# Mutating a minibinder against a VapC family toxin

The target was a VapC family toxin of a type II toxin-antitoxin system from Hymenobacter.

Target sequence: MRALLDTNIIIEFWKKNPLMLRHLQVFVPNGFIISAATEAELIVGALNRADLQKIRQDLQLLEVLPLTPAISQLTSDLLVKYTLSHCLSFTDALIAATALHHRLPLFTLNRKDFHYIAGL

Starting minibinder sequence: MTPEERRKSARYLALAVHLDKVRRKLAVAGNGPAAPGFIDEIMEILKELIQLAEQLGYPKLAQVRRDSLPEMRRRRAQ

Folding the sequences together gives this model.
Amino acid sequence: MRALLDTNIIIEFWKKNPLMLRHLQVFVPNGFIISAATEAELIVGALNRADLQKIRQDLQLLEVLPLTPAISQLTSDLLVKYTLSHCLSFTDALIAATALHHRLPLFTLNRKDFHYIAGL
Amino acid sequence: MTPEERRKSARYLALAVHLDKVRRKLAVAGNGPAAPGFIDEIMEILKELIQLAEQLGYPKLAQVRRDSLPEMRRRRAQ
């Protein structure tokens, strides 16, 4: 099974949360897939240089779907549509746009942050 | 993607994450004494994001960011 994993899923996976490890077993054969927004959030969230080095090493094990011109346009469309009505942030818009563009389901701990987005 | 484009993309995304954080801080500050500083920081981030988005070929994202500047200017003037 292939799905786009949001930032909090990766954080819980790296903490070795036993429930999260069990939920993620279904994705192991195809590997873990994240957006460029999740990659950036994990990097920016580093506590110090040693933590950053570990984050960069662990990121090499993930498939990162890059921001592309097509995804950037969809991100823009989502921001125009949902920023004022639902407080959609850039990073959530980019995550959603990446999932929509690649026709991947989004696996998230925060369904309320994404449920209102059409087609997701 | 060239190494230069990759560096600009990484910078763009890091600034966008930071912008989200500063906007949350502004929301908490409301109209309090910290708000002008957060507004000024947001406007500086937006200007750099616009420039990077244009250089990276994301014209619609550049326009979304450009449209945010007048709102920040109006709020700063209050």

All structures and outcomes here are computational predictions, untested by experiment.

## M43I

The binder mutation M43I left predicted affinity essentially unchanged. Position 43 lay in helix 2, where neither methionine nor isoleucine kept a steady contact with the target, so the exchange of hydrophobic side chains probably mattered little to the interface. The starting design remained the parent sequence.

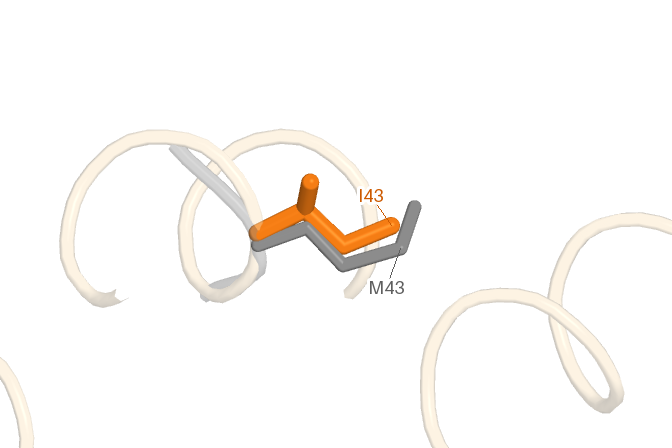
The binder's M43I site, with the old side chain in gray and the new in orange; target residues, blue in close-ups, were too distant to be drawn. In every panel, a dashed line is a polar contact in that particular model; only those that persist from model to model count as bonds in the text.

## D20N+Y58K

Predicted affinity decreased sharply with D20N+Y58K. In helix 1, the binder's D20 had rested against target F90 and formed hydrogen bonds to the backbone of F90 and T91 and to the T91 side chain. Binder Y58, in a loop, had covered target L67, P69 and S72.

The variant could not be placed reliably on the target. It had given up both a charged hydrogen-bond acceptor and an aromatic ring, and either loss could have been responsible. Neither mutation was kept.

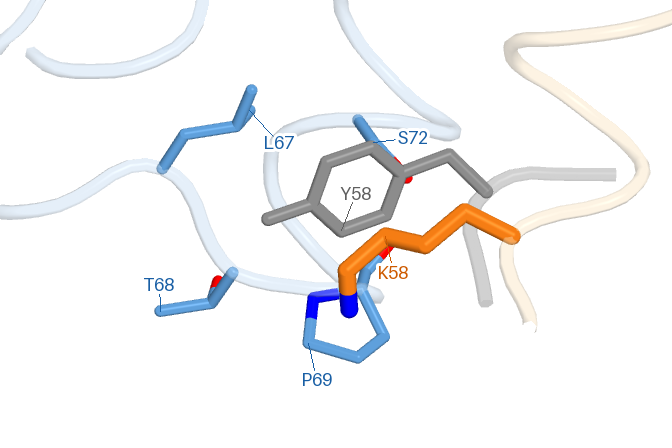
Y58K beside target L67, T68, P69 and S72, with the variant superimposed on the earlier design's pose.

## D20T

On its own, D20T caused a large decrease in predicted affinity and left the binding mode uncertain. An aspartate carboxylate can accept hydrogen bonds from neighboring backbone amides and a hydroxyl at once, which suited target F90 and T91. Threonine, neutral and shorter in reach, probably could not reproduce that arrangement. The parent sequence kept D20.

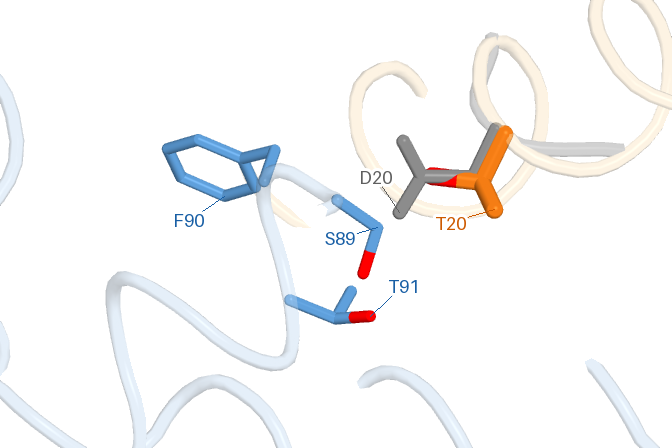
D20T with target S89, F90 and T91, the variant overlaid on the earlier design's pose.

## V64I+R65F

The helix 3 pair V64I+R65F increased predicted affinity greatly. Binder I64 touched target S76 and L79 as valine had, and F65 took over the arginine's contact with target F90. Elsewhere, binder D20 gained packing against target T91, while binder K60 lost its backbone hydrogen bond to target S76.

The mutated positions kept their partners but offered them more nonpolar surface, plausibly a better match for a leucine and a phenyl ring. The share of each mutation could not be separated, and both entered the parent sequence.

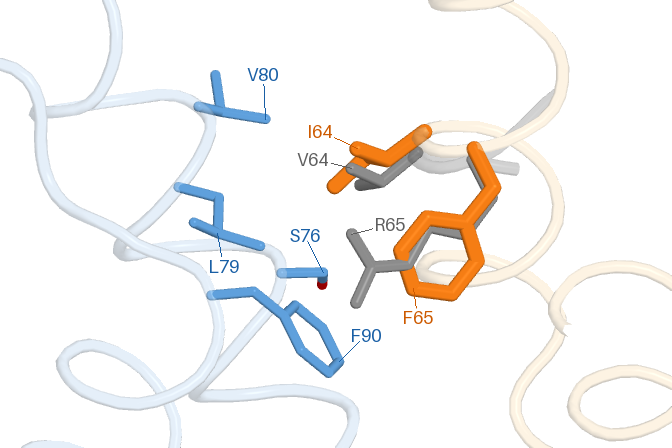
V64I+R65F among target S76, L79, V80 and F90.

## V17Y

A steep decrease in predicted affinity followed V17Y. The binder's valine, in helix 1, had nestled among target A40, E41, V44 and T91, whereas the tyrosine variant found no dependable orientation. A site that accommodated a small branched side chain probably lacked room for a phenol ring. V17 was retained.

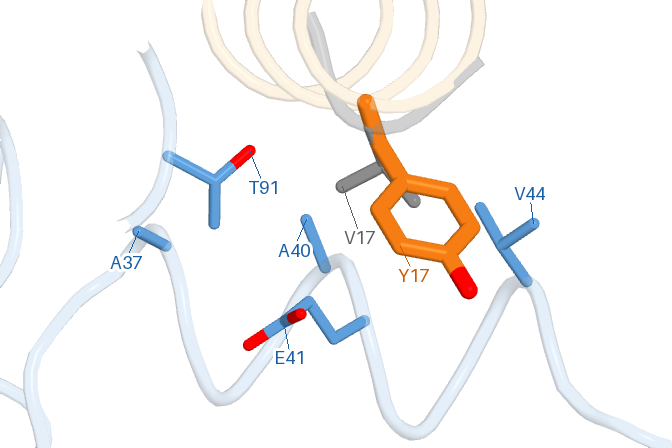
V17Y and target A37, A40, E41, V44 and T91.

## A16V

With A16V, predicted affinity increased. This helix 1 residue lay against target F90 before and after, and valine's additional methyl groups probably covered the ring more fully. Nearby, binder D20 traded packing against target T91 for packing against S89. The variant became the parent sequence.

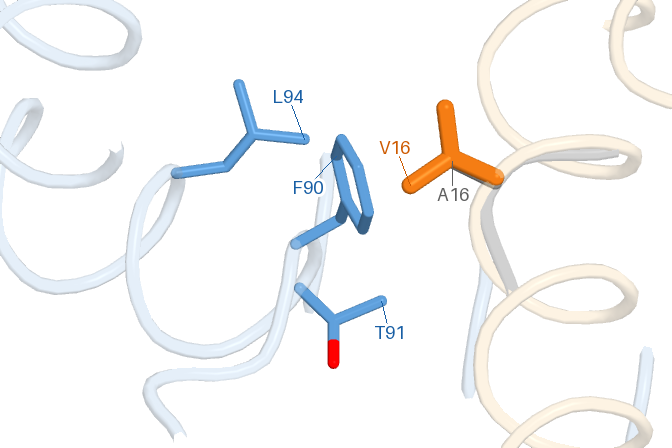
A16V next to target F90, T91 and L94.

## R23K

R23K made no appreciable difference to predicted affinity. Arginine and lysine both leaned on target F90 from helix 1, and as each carries a positive charge on a long aliphatic stem, they appeared interchangeable here. The parent sequence stayed as it was.

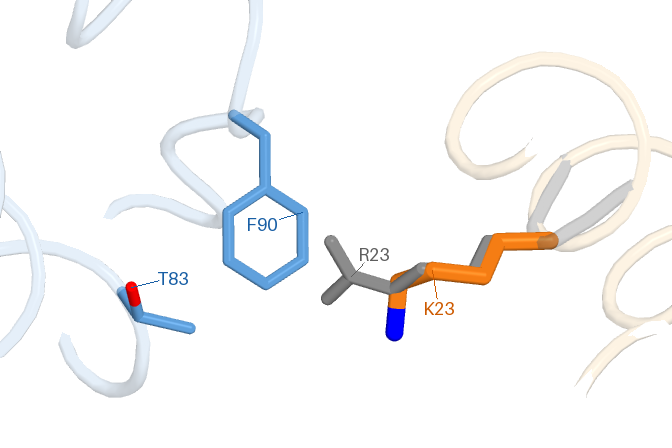
R23K in the vicinity of target T83 and F90.

## Y12H+K21Y

Combining Y12H+K21Y in helix 1 decreased predicted affinity severely. Binder Y12 had contacted target L67, and binder K21 had only grazed target V44. No reliable complex emerged for the variant. The more polar histidine may have suited the leucine poorly, or the new tyrosine may have crowded the valine, but the pair did not distinguish these possibilities. Both mutations were dropped.

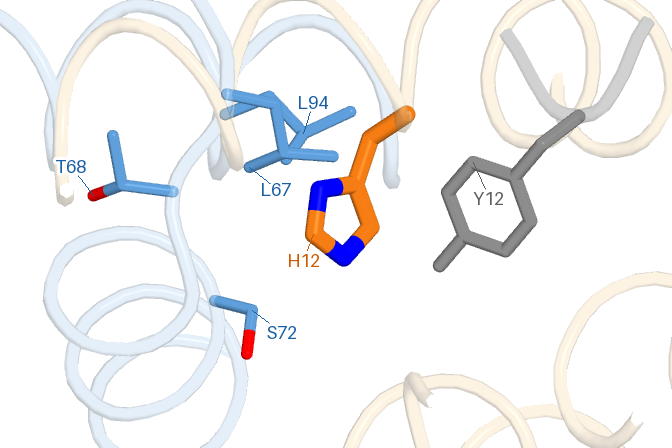
Y12H near target L67, T68, S72 and L94, with the variant placed on the earlier design's pose.

## I64Y

Predicted affinity decreased when I64Y was introduced. The binder's isoleucine had lain against target S76 and L79. Tyrosine kept L79, lost S76, reached F90 and formed a hydrogen bond to target T83. The new interactions apparently did not make up for the fit of a compact aliphatic group against the target helix, and I64 stayed.

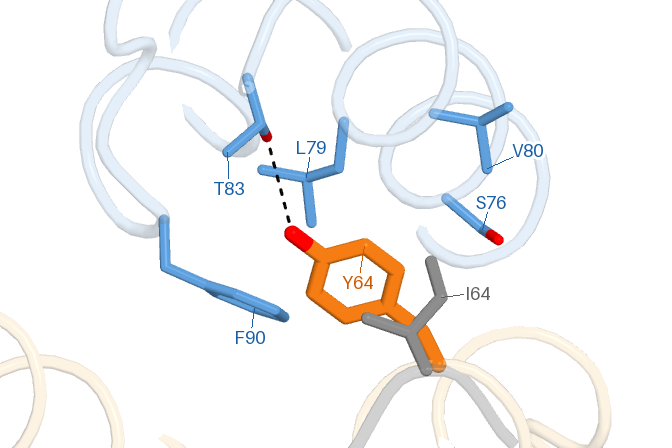
I64Y with target S76, L79, V80, T83 and F90.

## Y58Q

The loop mutation Y58Q decreased predicted affinity. Where tyrosine had spanned target L67, P69 and S72, glutamine engaged only S72, through packing and a hydrogen bond. Binder V17 also lost contact with target T91. A polar bond seemed a poor exchange for a ring lying over leucine and proline, and the mutation was not carried forward.

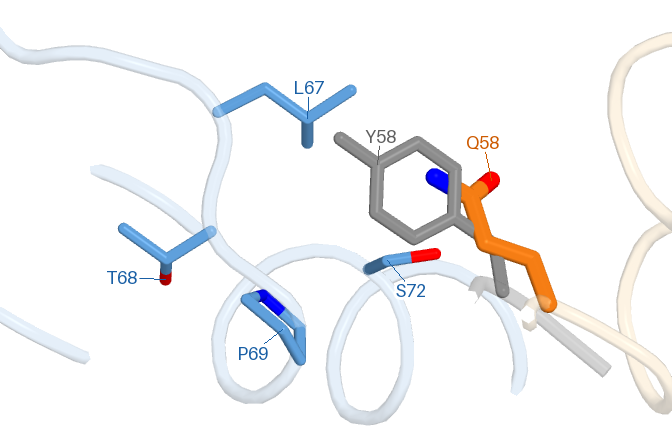
Y58Q alongside target L67, T68, P69 and S72.

## V17K+R23I

For V17K+R23I, the decrease in predicted affinity was large. Binder V17 had sat among target A40, E41, V44 and T91, and binder R23 against target F90, but the variant's placement was too uncertain to assign contacts. A long, charged lysine in the valine's site was a plausible cause, consistent with V17Y, although R23I could also have contributed. The parent sequence was unchanged.

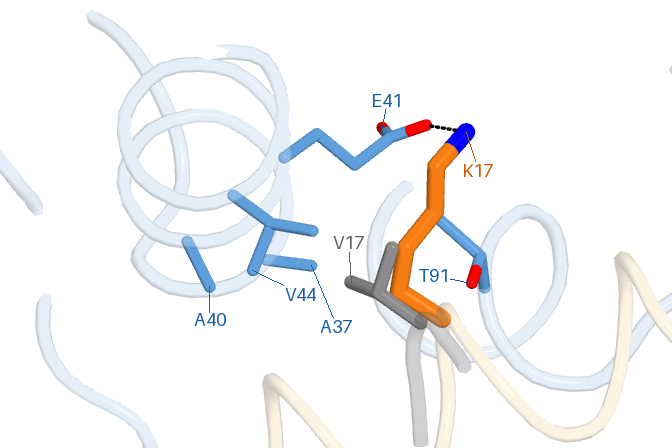
V17K shown with target A37, A40, E41, V44 and T91.

## Y58W

Y58W strongly decreased predicted affinity. The tyrosine's contacts with target L67, P69 and S72 gave way to a poorly defined complex. Aromatic character alone was evidently insufficient, perhaps because the broader indole did not fit. Together with Y58Q, this suggested a need for both the flat surface and the dimensions of tyrosine, which was kept.

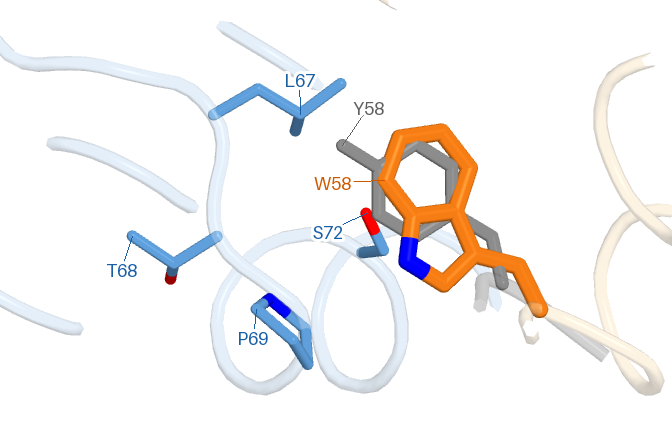
Y58W and target L67, T68, P69 and S72.

## Y12L

An increase in predicted affinity came with Y12L. Tyrosine had packed against target L67 from helix 1, whereas leucine only brushed it. Binder Y58 gained contact with target T68, and binder L61 exchanged its packing against target S72, T75 and S76 for a backbone hydrogen bond to S76.

These contacts did not clearly explain the gain, though the smaller side chain may have let its neighbors settle differently. L12 joined the parent sequence.

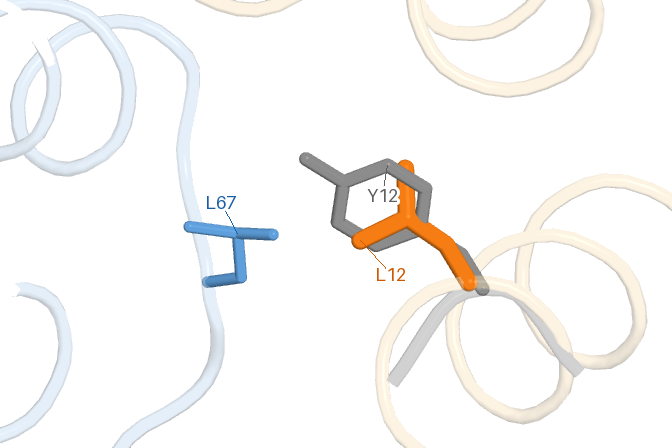
Y12L beside target L67.

## L61N

L61N, in helix 3, brought a pronounced decrease in predicted affinity. Asparagine preserved the backbone hydrogen bond to target S76, added hydrogen bonds to the S72 backbone and the S72 and S76 side chains, and touched S72 and F90. However, binder D20 lost its packing against target S89 and F90, and binder R23 parted from F90.

Burying an amide costs interactions with water, and the new bonds may have repaid neither that cost nor the disturbance along helix 1. Leucine was retained.

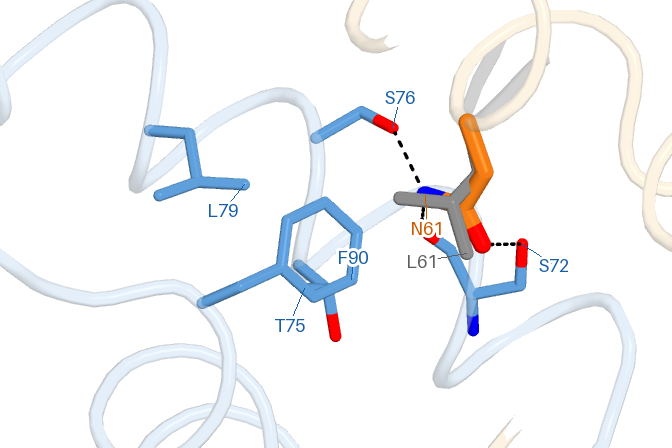
L61N among target S72, T75, S76, L79 and F90.

## L19W

Predicted affinity decreased with L19W in helix 1. Both side chains reached target F90, but with tryptophan, binder R23 lost contact with that ring and binder D20 with target S89. Binder L61 returned to packing against target S72, T75 and S76 and lost its backbone hydrogen bond. The bulky indole may have displaced its neighbors around F90, and the variant was set aside.

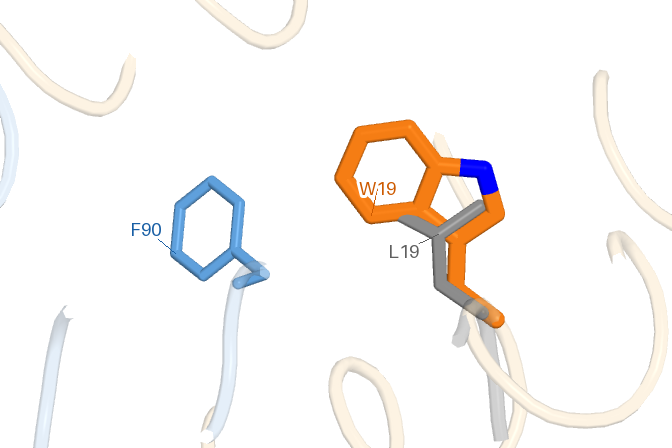
L19W next to target F90.

## K21H

After K21H, predicted affinity was about the same. Lysine and histidine alike made only glancing contact with target V44, suggesting that this helix 1 position lay at the margin of the interface. The parent sequence kept K21.

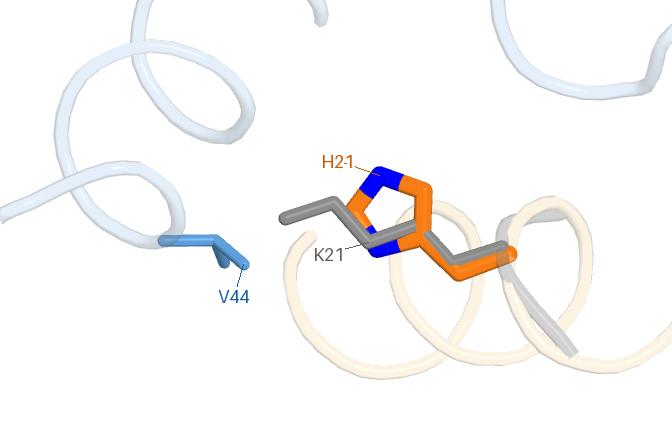
K21H near target V44.

## The final design

The best design carried Y12L+A16V+V64I+R65F. Its predicted affinity was greatly increased over the start, and its interface was modelled with confidence.

Final sequence: MTPEERRKSARLLALVVHLDKVRRKLAVAGNGPAAPGFIDEIMEILKELIQLAEQLGYPKLAQIFRDSLPEMRRRRAQ

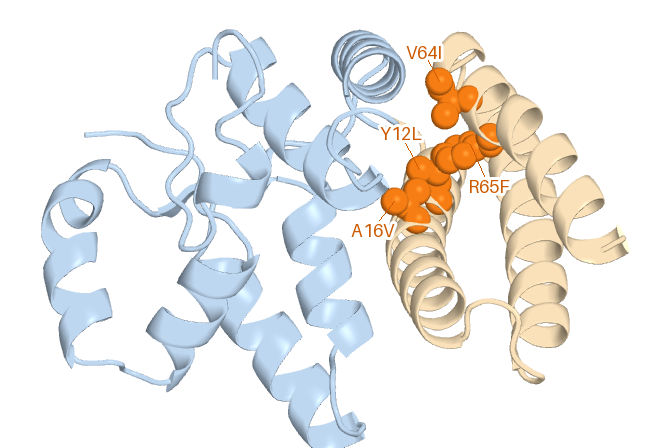
The final complex, with the target in pale blue, the binder in pale orange and the side chains that differ from the start as orange spheres.

## What the predictions favored

The predictions favored a largely nonpolar enclosure for target F90, built from binder V16, L19, I64 and F65, with arginine or lysine at position 23. V16 also reached target L94. Moderate additions of hydrophobic surface helped, as in A16V and the pair V64I+R65F, whereas tryptophan at 19 and tyrosine at 64 were disfavored. Beside this cluster, aspartate was preferred at binder position 20, where it formed hydrogen bonds to target F90 and T91.

On the flanks, the models favored a small branched residue at binder position 17 against target A40, E41 and V44, tyrosine at 58 over target L67, T68, P69 and S72, and leucine at binder positions 12 and 61. Binder L13 touched target A36 and binder K60 formed a salt bridge with target D77, but neither was varied. The changes to avoid, by these predictions, were removing the carboxylate at 20, placing larger side chains at 17 or 58, and trading nonpolar fit for extra hydrogen bonds at 58, 61 or 64.